Q: The target is a DUF3892 domain-containing protein from Enterobacterales: MVDFYISAIKMDSTNQHIEFVKVHENLGDKLGPGTVNSRAFVGELIRKGKAEFKTITYNKEKKSWFVGAKVEVMTDDYITTDPNKTTHDNLGNLPTFI

The starting antibody Fv is: VH: QVQLVESGGGVVQPGRSLRLSCAASGFTFSKYNMHWVRQTTGKGLEWVAIIWHDGKKKYYADSVKGRLTISRDNSKNTLYLQMNSLRVEDTALYYCARNLVVKDERLLVMDIWGQGTMVTVSS VL: DIQMTQSPSTLSASVGDRVTITCRASQSIYSALAWYQQKPGKAPNLLIYKASTLHSGVPSRFSGSGSGTEFTLTISSLQPDDFATYYCQQYLDGLTFGQGTRVEIK

Backbone model:
């Protein structure tokens, strides 16, 4: 059972790494409101086996959310949807937020 | 002298359009991200939009998406706000503002503001 | 949206007073907070960013503190030039301003 969804990313000042993510609680039949959380904290939760995350995207044409890939943790709590865990900060081209 | 000067405000009916301009001087305009921020008479600041220094990224407040469009012409040192389908709740004093640049920092704060141009939307 | 709530709405003070204004965020914004001063008929002026970093040219009697959800702006000894309205602004997720705090002469 997935605990949370990530809908958007905010890059650090170098534009190379994810600094923050927008996280929604899985409420079963609906999505919780988005809150901004550090990427490092999300990585820590995954590494410690405390929560499972997937990506989620909003499709404007269908006016609905689509569940994406499982989010994995890498060294130093970087996160990825790459199943081989070889690509840092790759969450399937989620939109950015400011 | 670093300066921003807005123009193009006025009184218009709901559903009509206006284009605001912001003339920049005294700094290298093309190096700065720029904002529009509005203020209702006597109170409340509300962020409206930001445009990246090169014009390639634009972000809007939800209340204005699809109706207001931010743009810039770096050759003219000018920022624009195209305002379509205006509503009474768009009535405000509109400021342009320069985003602060600090080395190695990602900030969305405004260090230089114009004096604003008034937009009044009423029947 | 991250809501920012300032208190008090209005504050009466005398020259020389220590003034403290608070700003609360509806969720943690870490230290992504700025403070602005606005005098009647004028545009806002940036005072503080990153919760506690004083912007260039701002007098040292201004200071900011806090992180997470609660932040304060302090004026250590109020001067005549400091009677104005003060706004906090978060920049973690979009940009949202507080409703303002008007500091007026007692």
């Amino acid at each position: 059972m997935v605990d949370f969804y990530i809908s958007a990313i905010k890059m650090d000042s170098t534009n190379q790494h994810i600094e923050f993510v927008k996280v929604h609680e899985n409420l079963g039949d609906k999505l919780g409101p988005g809150t901004v959380n550090s990427r490092a904290f999300v990585g820590e939760l995954i590494r410690k086996g405390k929560a499972e995350f997937k990506t989620i995207t909003y499709n404007k044409e269908k006016k609905s959310w689509f569940v994406g890939a499982k989010v994995e943790v890498m060294t130093d709590d970087y996160i990825t949807t790459d199943p081989n865990k070889t690509t840092h900060d790759n969450l399937g081209n989620l939109p950015t937020f400011i | 002298q670093v300066q921003l000067v807005e123009s193009g405000g006025g009184v218009v009916q709901p559903g009509r359009s206006l284009r605001l301009s912001c003339a920049a001087s005294g700094f290298t305009f093309s190096k700065y991200n720029m904002h529009w921020v509005r203020q209702t008479t006597g109170k409340g600041l509300e962020w409206v939009a930001i445009i990246w220094h090169d014009g390639k990224k634009k972000y809007y407040a939800d209340s204005v998406k699809g109706r207001l469009t931010i743009s810039r012409d770096n050759s003219k040192n000018t920022l624009y706000l195209q305002m379509n389908s205006l509503r009474v709740e768009d009535t405000a004093l509109y400021y342009c503002a320069r985003n602060l640049v600090v080395k190695d920092e990602r900030l969305l704060v405004m260090d230089i503001w114009g004096q604003g141009t008034m937009v009044t939307v009423s029947s | 949206d991250i809501q920012m709530t300032q208190s008090p709405s209005t504050l009466s003070a005398s020259v020389g007073d220590r003034v403290t204004i608070t700003c609360r965020a509806s969720q943690s914004i870490y230290s992504a907070l700025a403070w602005y001063q606005q005098k009647p008929g004028k545009a806002p002026n940036l005072l503080i960013y990153k919760a506690s970093t004083l912007h260039s040219g701002v007098p040292s009697r201004f200071s900011g503190s806090g992180s997470g959800t609660e932040f304060t702006l302090t004026i250590s000894s109020l001067q005549p030039d400091d009677f104005a309205t003060y706004y906090c602004q978060q920049y973690l997720d979009g940009l949202t301003f507080g409703q303002g705090t008007r500091v007026e002469i007692k």

A: All structures and binding outcomes here are computed predictions, not experimental measurements.

Q: Number each chain sequentially, with H: and L: marking the antibody's heavy and light chains. Is predicted binding worse or better with L:leucine 92 to tyrosine and L:aspartate 93 to tyrosine?

A: Far worse. In CDR-L3, L:Leu92 rests against the target's Phe20 and Val36 and hydrogen-bonds to Lys10 through its backbone. L:Asp93 forms a salt bridge with Lys22 and touches Val36 and Phe97. The variant cannot be placed reliably, so crowding and lost charge are only possible explanations.

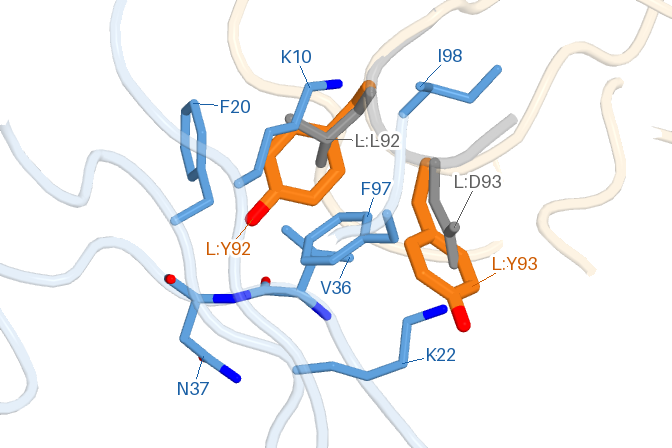
L:Leu92 and L:Asp93 to tyrosine are overlaid on the earlier pose, with old side chains gray, new ones orange, and target residues including Phe20, Lys22 and Val36 blue. Dashes in these pictures mark polar contacts in a single prediction; the text follows the consensus of the predictions, so the two can differ.

Q: Is H:leucine 108 to aspartate predicted to strengthen or weaken the starting design's binding?

A: To strengthen it, making this the best design so far. Both side chains at this CDR-H3 position touch the target's Ile98. H:Ile50 gains contact with Ile98, and H:Tyr59 with Thr96 and Phe97, while L:Gln27 and L:Tyr30 lose hydrogen bonds to the target backbone. A negative charge may suit the nearby Lys10, although no salt bridge appears.

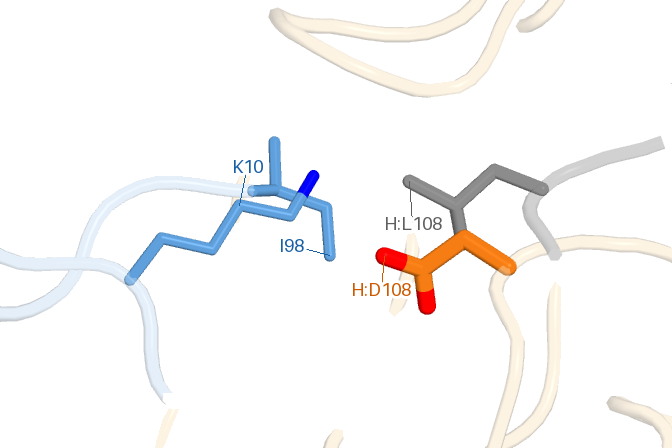
H:Leu108 to aspartate is shown with target Lys10 and Ile98.

Q: With H:Asp108 kept, do H:tyrosine 59 to asparagine and H:glutamate 105 to aspartate make the antibody stick better?

A: No, predicted binding is far worse. In CDR-H2, H:Tyr59 hydrogen-bonds to Thr96 and lies against Thr96, Phe97 and Ile98; asparagine reaches only Ile98. In CDR-H3, H:Glu105 touches and hydrogen-bonds to Ser13, whereas aspartate bonds only through its backbone. H:Arg106 also loses its backbone bond to Ser13. Both replacements may be too short, but their effects cannot be separated.

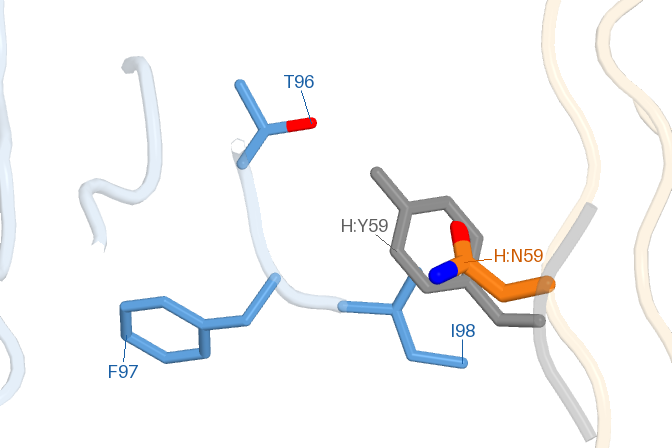
H:Tyr59 to asparagine is shown with target Thr96, Phe97 and Ile98.

Q: If we swap in H:aspartate 108 to asparagine and L:tyrosine 30 to histidine, does the antibody hold on any differently?

A: Yes, its predicted hold weakens. Asparagine still touches Ile98 but carries no charge. Histidine, in CDR-L1, keeps tyrosine's contact with Phe20 but not Ser38. H:Tyr59 also loses packing against Thr96, and H:Glu105 and H:Arg106 lose their hydrogen bonds to Ser13. Either mutation could be responsible.

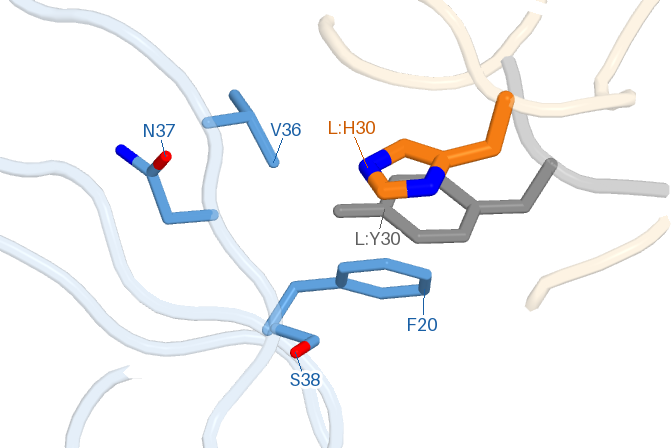
L:Tyr30 to histidine is shown with target Phe20, Val36, Asn37 and Ser38.

Q: Is modelled binding worse or better with H:leucine 107 to glycine?

A: Worse. This CDR-H3 leucine leans on Ser13, while glycine makes no lasting contact. H:Arg106 now touches Ser13 but loses its backbone bond there, and H:Glu105 lets go of that serine. Glycine's flexibility may unsettle the loop.

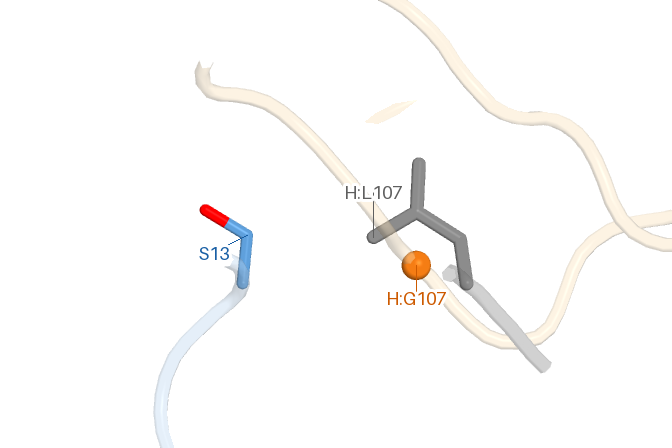
H:Leu107 to glycine is shown with target Ser13.

Q: Is H:arginine 106 to lysine predicted to strengthen or weaken binding?

A: Neither; predicted binding stays about the same, and arginine remains. Both residues bond to Ser13 backbone to backbone, which probably explains the tolerance. H:Tyr59 loses its packing against Thr96 at no evident cost.

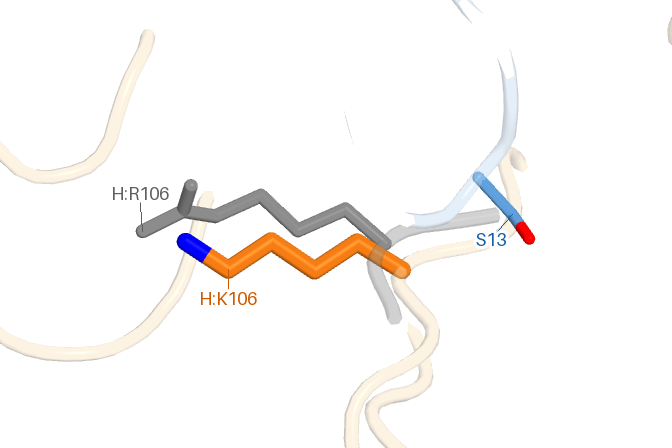
H:Arg106 to lysine is shown with target Ser13.

Q: Do H:leucine 107 to tyrosine and H:aspartate 108 to glutamate make the antibody stick better?

A: Yes, predicted binding improves, and this becomes the best design so far. Tyrosine sits against Ser13 as leucine does. Glutamate keeps the Ile98 contact and, being one carbon longer, reaches Lys10 to form a salt bridge. This trial alone cannot say which mutation matters.

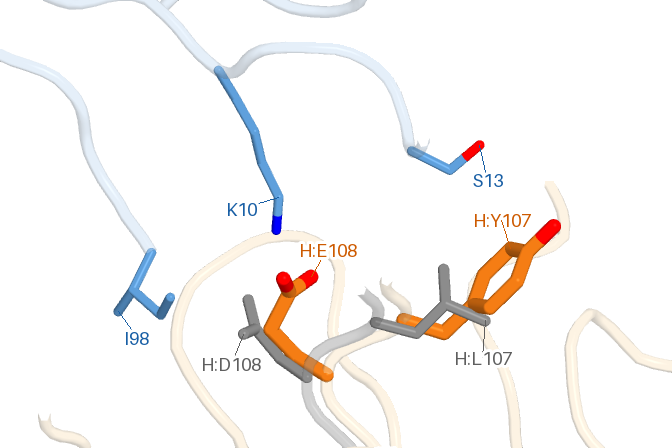
H:Leu107 to tyrosine and H:Asp108 to glutamate are shown with target Lys10, Ser13 and Ile98.

Q: If we keep both and add L:tyrosine 30 to tryptophan and L:leucine 95 to tyrosine, does the hold change?

A: Yes, it is predicted to weaken greatly. In the best design so far, L:Tyr30 lies against Phe20 and hydrogen-bonds to the Ser38 backbone, while L:Leu95 in CDR-L3 only grazes Ile98. The larger residues may not fit, but the variant's placement is too uncertain to reveal their contacts.

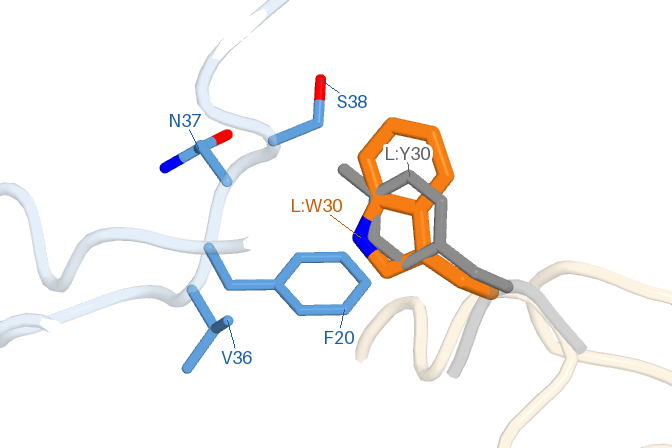
L:Tyr30 to tryptophan is shown with target Phe20, Val36, Asn37 and Ser38.

Q: Is computed binding worse or better with L:leucine 92 to aspartate?

A: Far worse. Leucine's contacts with Phe20, Val36 and Lys10 disappear, and the antibody sits differently, with aspartate hydrogen-bonding to the target's Tyr5 and, through its backbone, Lys54. The hydrophobic patch of Phe20 and Val36 probably cannot repay the cost of stripping water from a carboxylate.

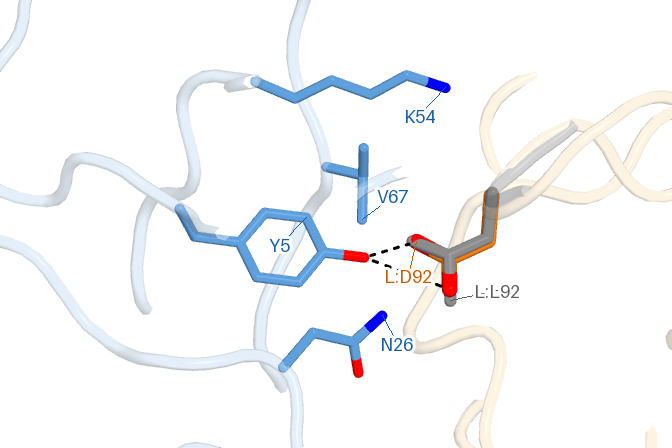
L:Leu92 to aspartate is shown with target Tyr5, Asn26, Lys54 and Val67, the earlier antibody overlaid on the new pose.

Q: Is H:glutamate 108 to aspartate predicted to strengthen or weaken binding?

A: Neither; the prediction is about the same, and glutamate stays. Aspartate gives up the salt bridge and only brushes Lys10 and Ile98, so that bridge seems dispensable. This variant differs from the previous best only by H:Tyr107, which points to the tyrosine as the main source of that gain. Its contact with Ser13, shared by leucine, does not explain why.

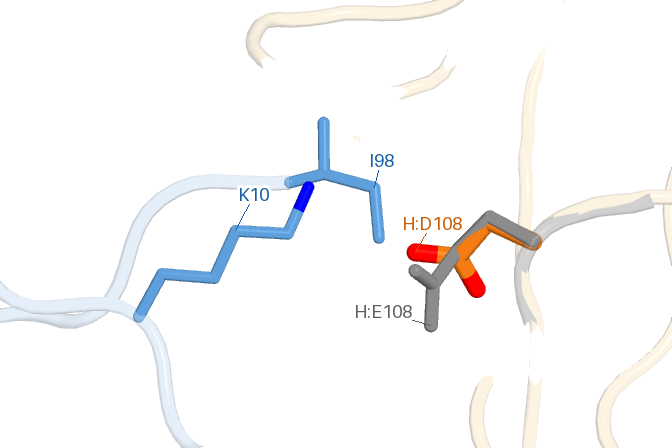
H:Glu108 to aspartate is shown with target Lys10 and Ile98.

Q: Does L:tyrosine 30 to valine make the antibody stick better?

A: No, it makes predicted binding worse. Valine still meets Phe20 but has no hydroxyl to bond with the Ser38 backbone. That bond also vanishes in an earlier improved design, so the loss of the broad aromatic ring may matter as well.

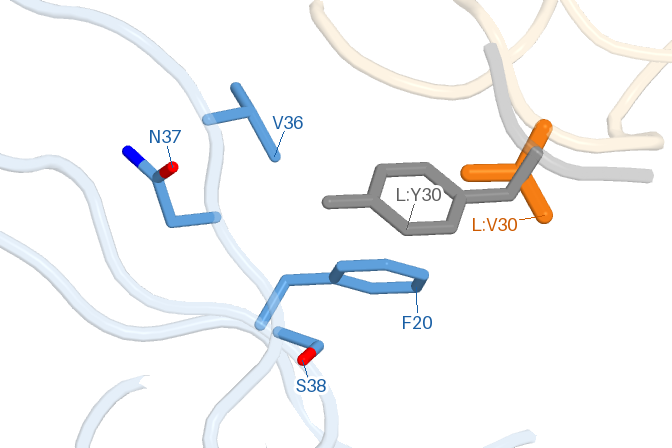
L:Tyr30 to valine is shown with target Phe20, Val36, Asn37 and Ser38.

Q: If we swap in L:leucine 92 to isoleucine, does the antibody hold on any differently?

A: Not really; the modelled hold is much as before, and leucine stays. Isoleucine preserves the Phe20 and Val36 packing and the backbone bond to Lys10, suggesting that a hydrophobic side chain of this size is enough. H:Glu108 loses its salt bridge to Lys10, again without a clear penalty.

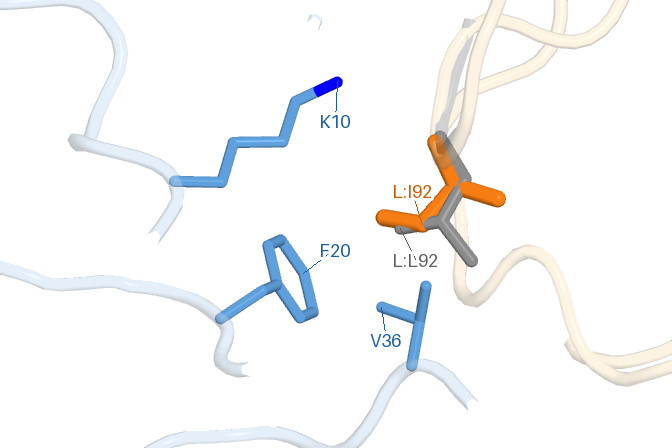
L:Leu92 to isoleucine is shown with target Lys10, Phe20 and Val36.

Q: Is predicted binding worse or better with H:tyrosine 59 to phenylalanine?

A: Neither; it is roughly unchanged, so tyrosine is kept. The hydrogen bond to Thr96 goes, but the ring still covers Phe97 and Ile98 and also rests on Thr96. The ring appears to matter more than the hydroxyl.

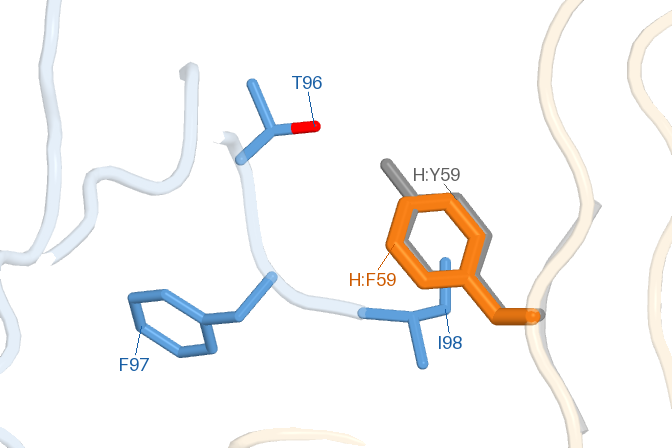
H:Tyr59 to phenylalanine is shown with target Thr96, Phe97 and Ile98.

Q: Are H:tyrosine 59 to arginine and L:leucine 92 to tryptophan predicted to strengthen or weaken binding?

A: To weaken it greatly. No dependable arrangement emerges, so the new contacts are unknown. Arginine puts a charge where a ring meets Phe97 and Ile98, and tryptophan adds bulk where leucine fits against Phe20 and Val36. Either could disrupt the interface.

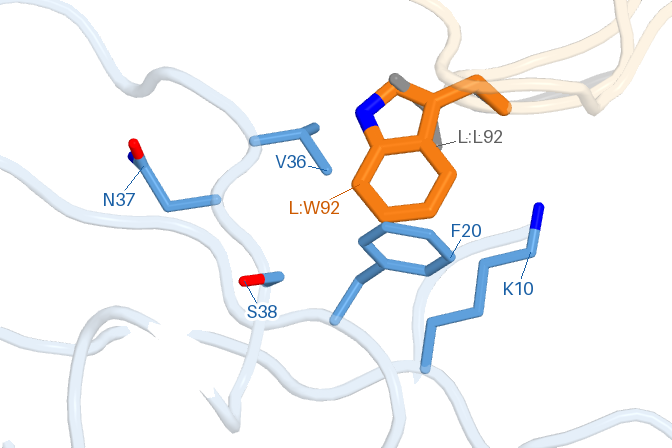
L:Leu92 to tryptophan is overlaid on the earlier pose, beside target residues including Lys10, Phe20 and Val36.

Q: Does L:glycine 94 to isoleucine make the antibody stick better?

A: No, binding is expected to be worse. This CDR-L3 glycine bonds to Ile98 backbone to backbone, whereas isoleucine hardly reaches it. The framework residue H:Trp47 gains contact with Ile98 as H:Glu108 loses it. A branched side chain probably hinders the close approach that glycine allows.

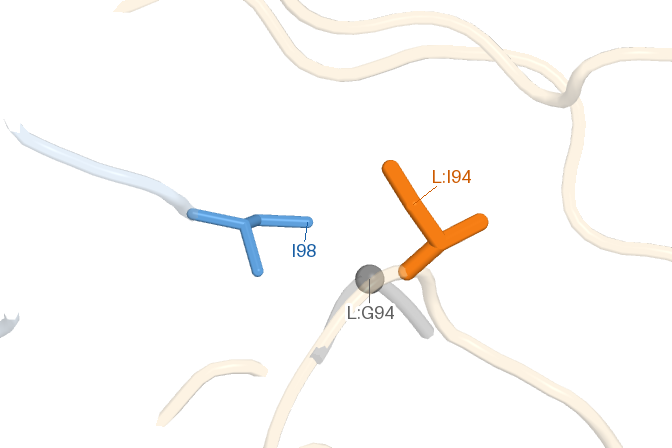
L:Gly94 to isoleucine is shown with target Ile98.

Q: If we swap in H:glutamate 105 to tyrosine, does the hold change?

A: Yes, the predicted hold loosens. Tyrosine keeps glutamate's packing against Ser13 and Thr14 but loses the hydrogen bond to Ser13. Its rigid ring may be unable to place an oxygen where the flexible glutamate does.

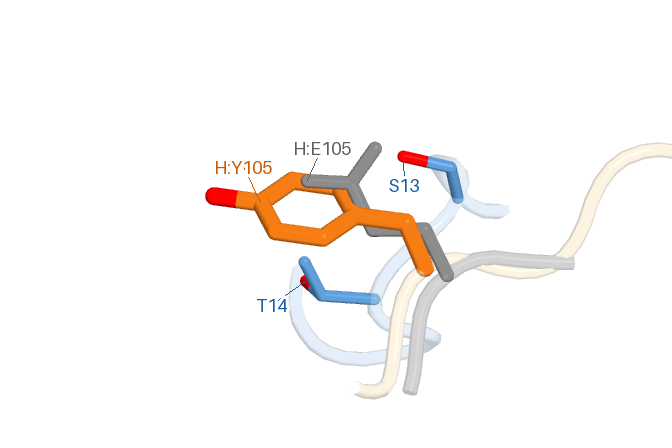
H:Glu105 to tyrosine is shown with target Ser13 and Thr14.

Q: Which design is best overall?

A: The one carrying H:leucine 107 to tyrosine and H:leucine 108 to glutamate. It is predicted to bind far better than the start, with moderate confidence in its interface: VH: QVQLVESGGGVVQPGRSLRLSCAASGFTFSKYNMHWVRQTTGKGLEWVAIIWHDGKKKYYADSVKGRLTISRDNSKNTLYLQMNSLRVEDTALYYCARNLVVKDERYEVMDIWGQGTMVTVSS VL: DIQMTQSPSTLSASVGDRVTITCRASQSIYSALAWYQQKPGKAPNLLIYKASTLHSGVPSRFSGSGSGTEFTLTISSLQPDDFATYYCQQYLDGLTFGQGTRVEIK

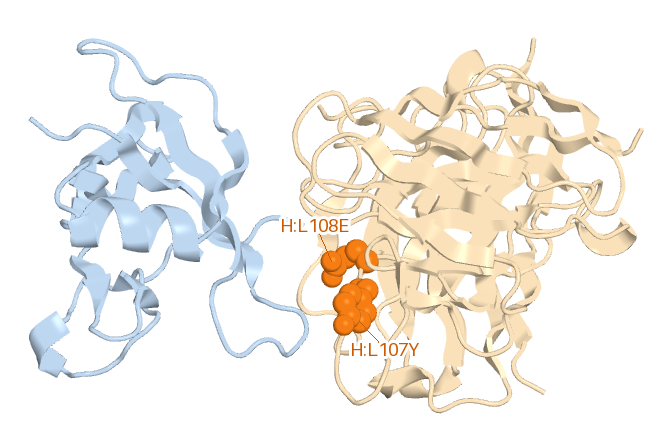
The whole final complex shows the target in pale blue, the antibody in pale orange and the mutated side chains as orange spheres.

Q: What does this target want from a binder?

A: On the light chain, the predictions favor leucine or isoleucine at L:92 against Phe20 and Val36, tyrosine at L:30 beside Phe20, and glycine at L:94 against the Ile98 backbone. L:Asp93 pairs with Lys22, though it is never changed alone.

On the heavy chain, they favor an aromatic ring at H:59 over Phe97 and Ile98, with glutamate at H:105 and tyrosine at H:107 along the Ser13 loop. Either acidic residue suits H:108 near Lys10, and H:106, which bonds through its backbone, accepts arginine or lysine.

They disfavor aspartate at L:92, valine at L:30, isoleucine at L:94, glycine at H:107 and tyrosine at H:105. Larger aromatics in the light-chain loops and polar replacements for the H:59 ring also look risky, although that evidence comes only from paired mutations.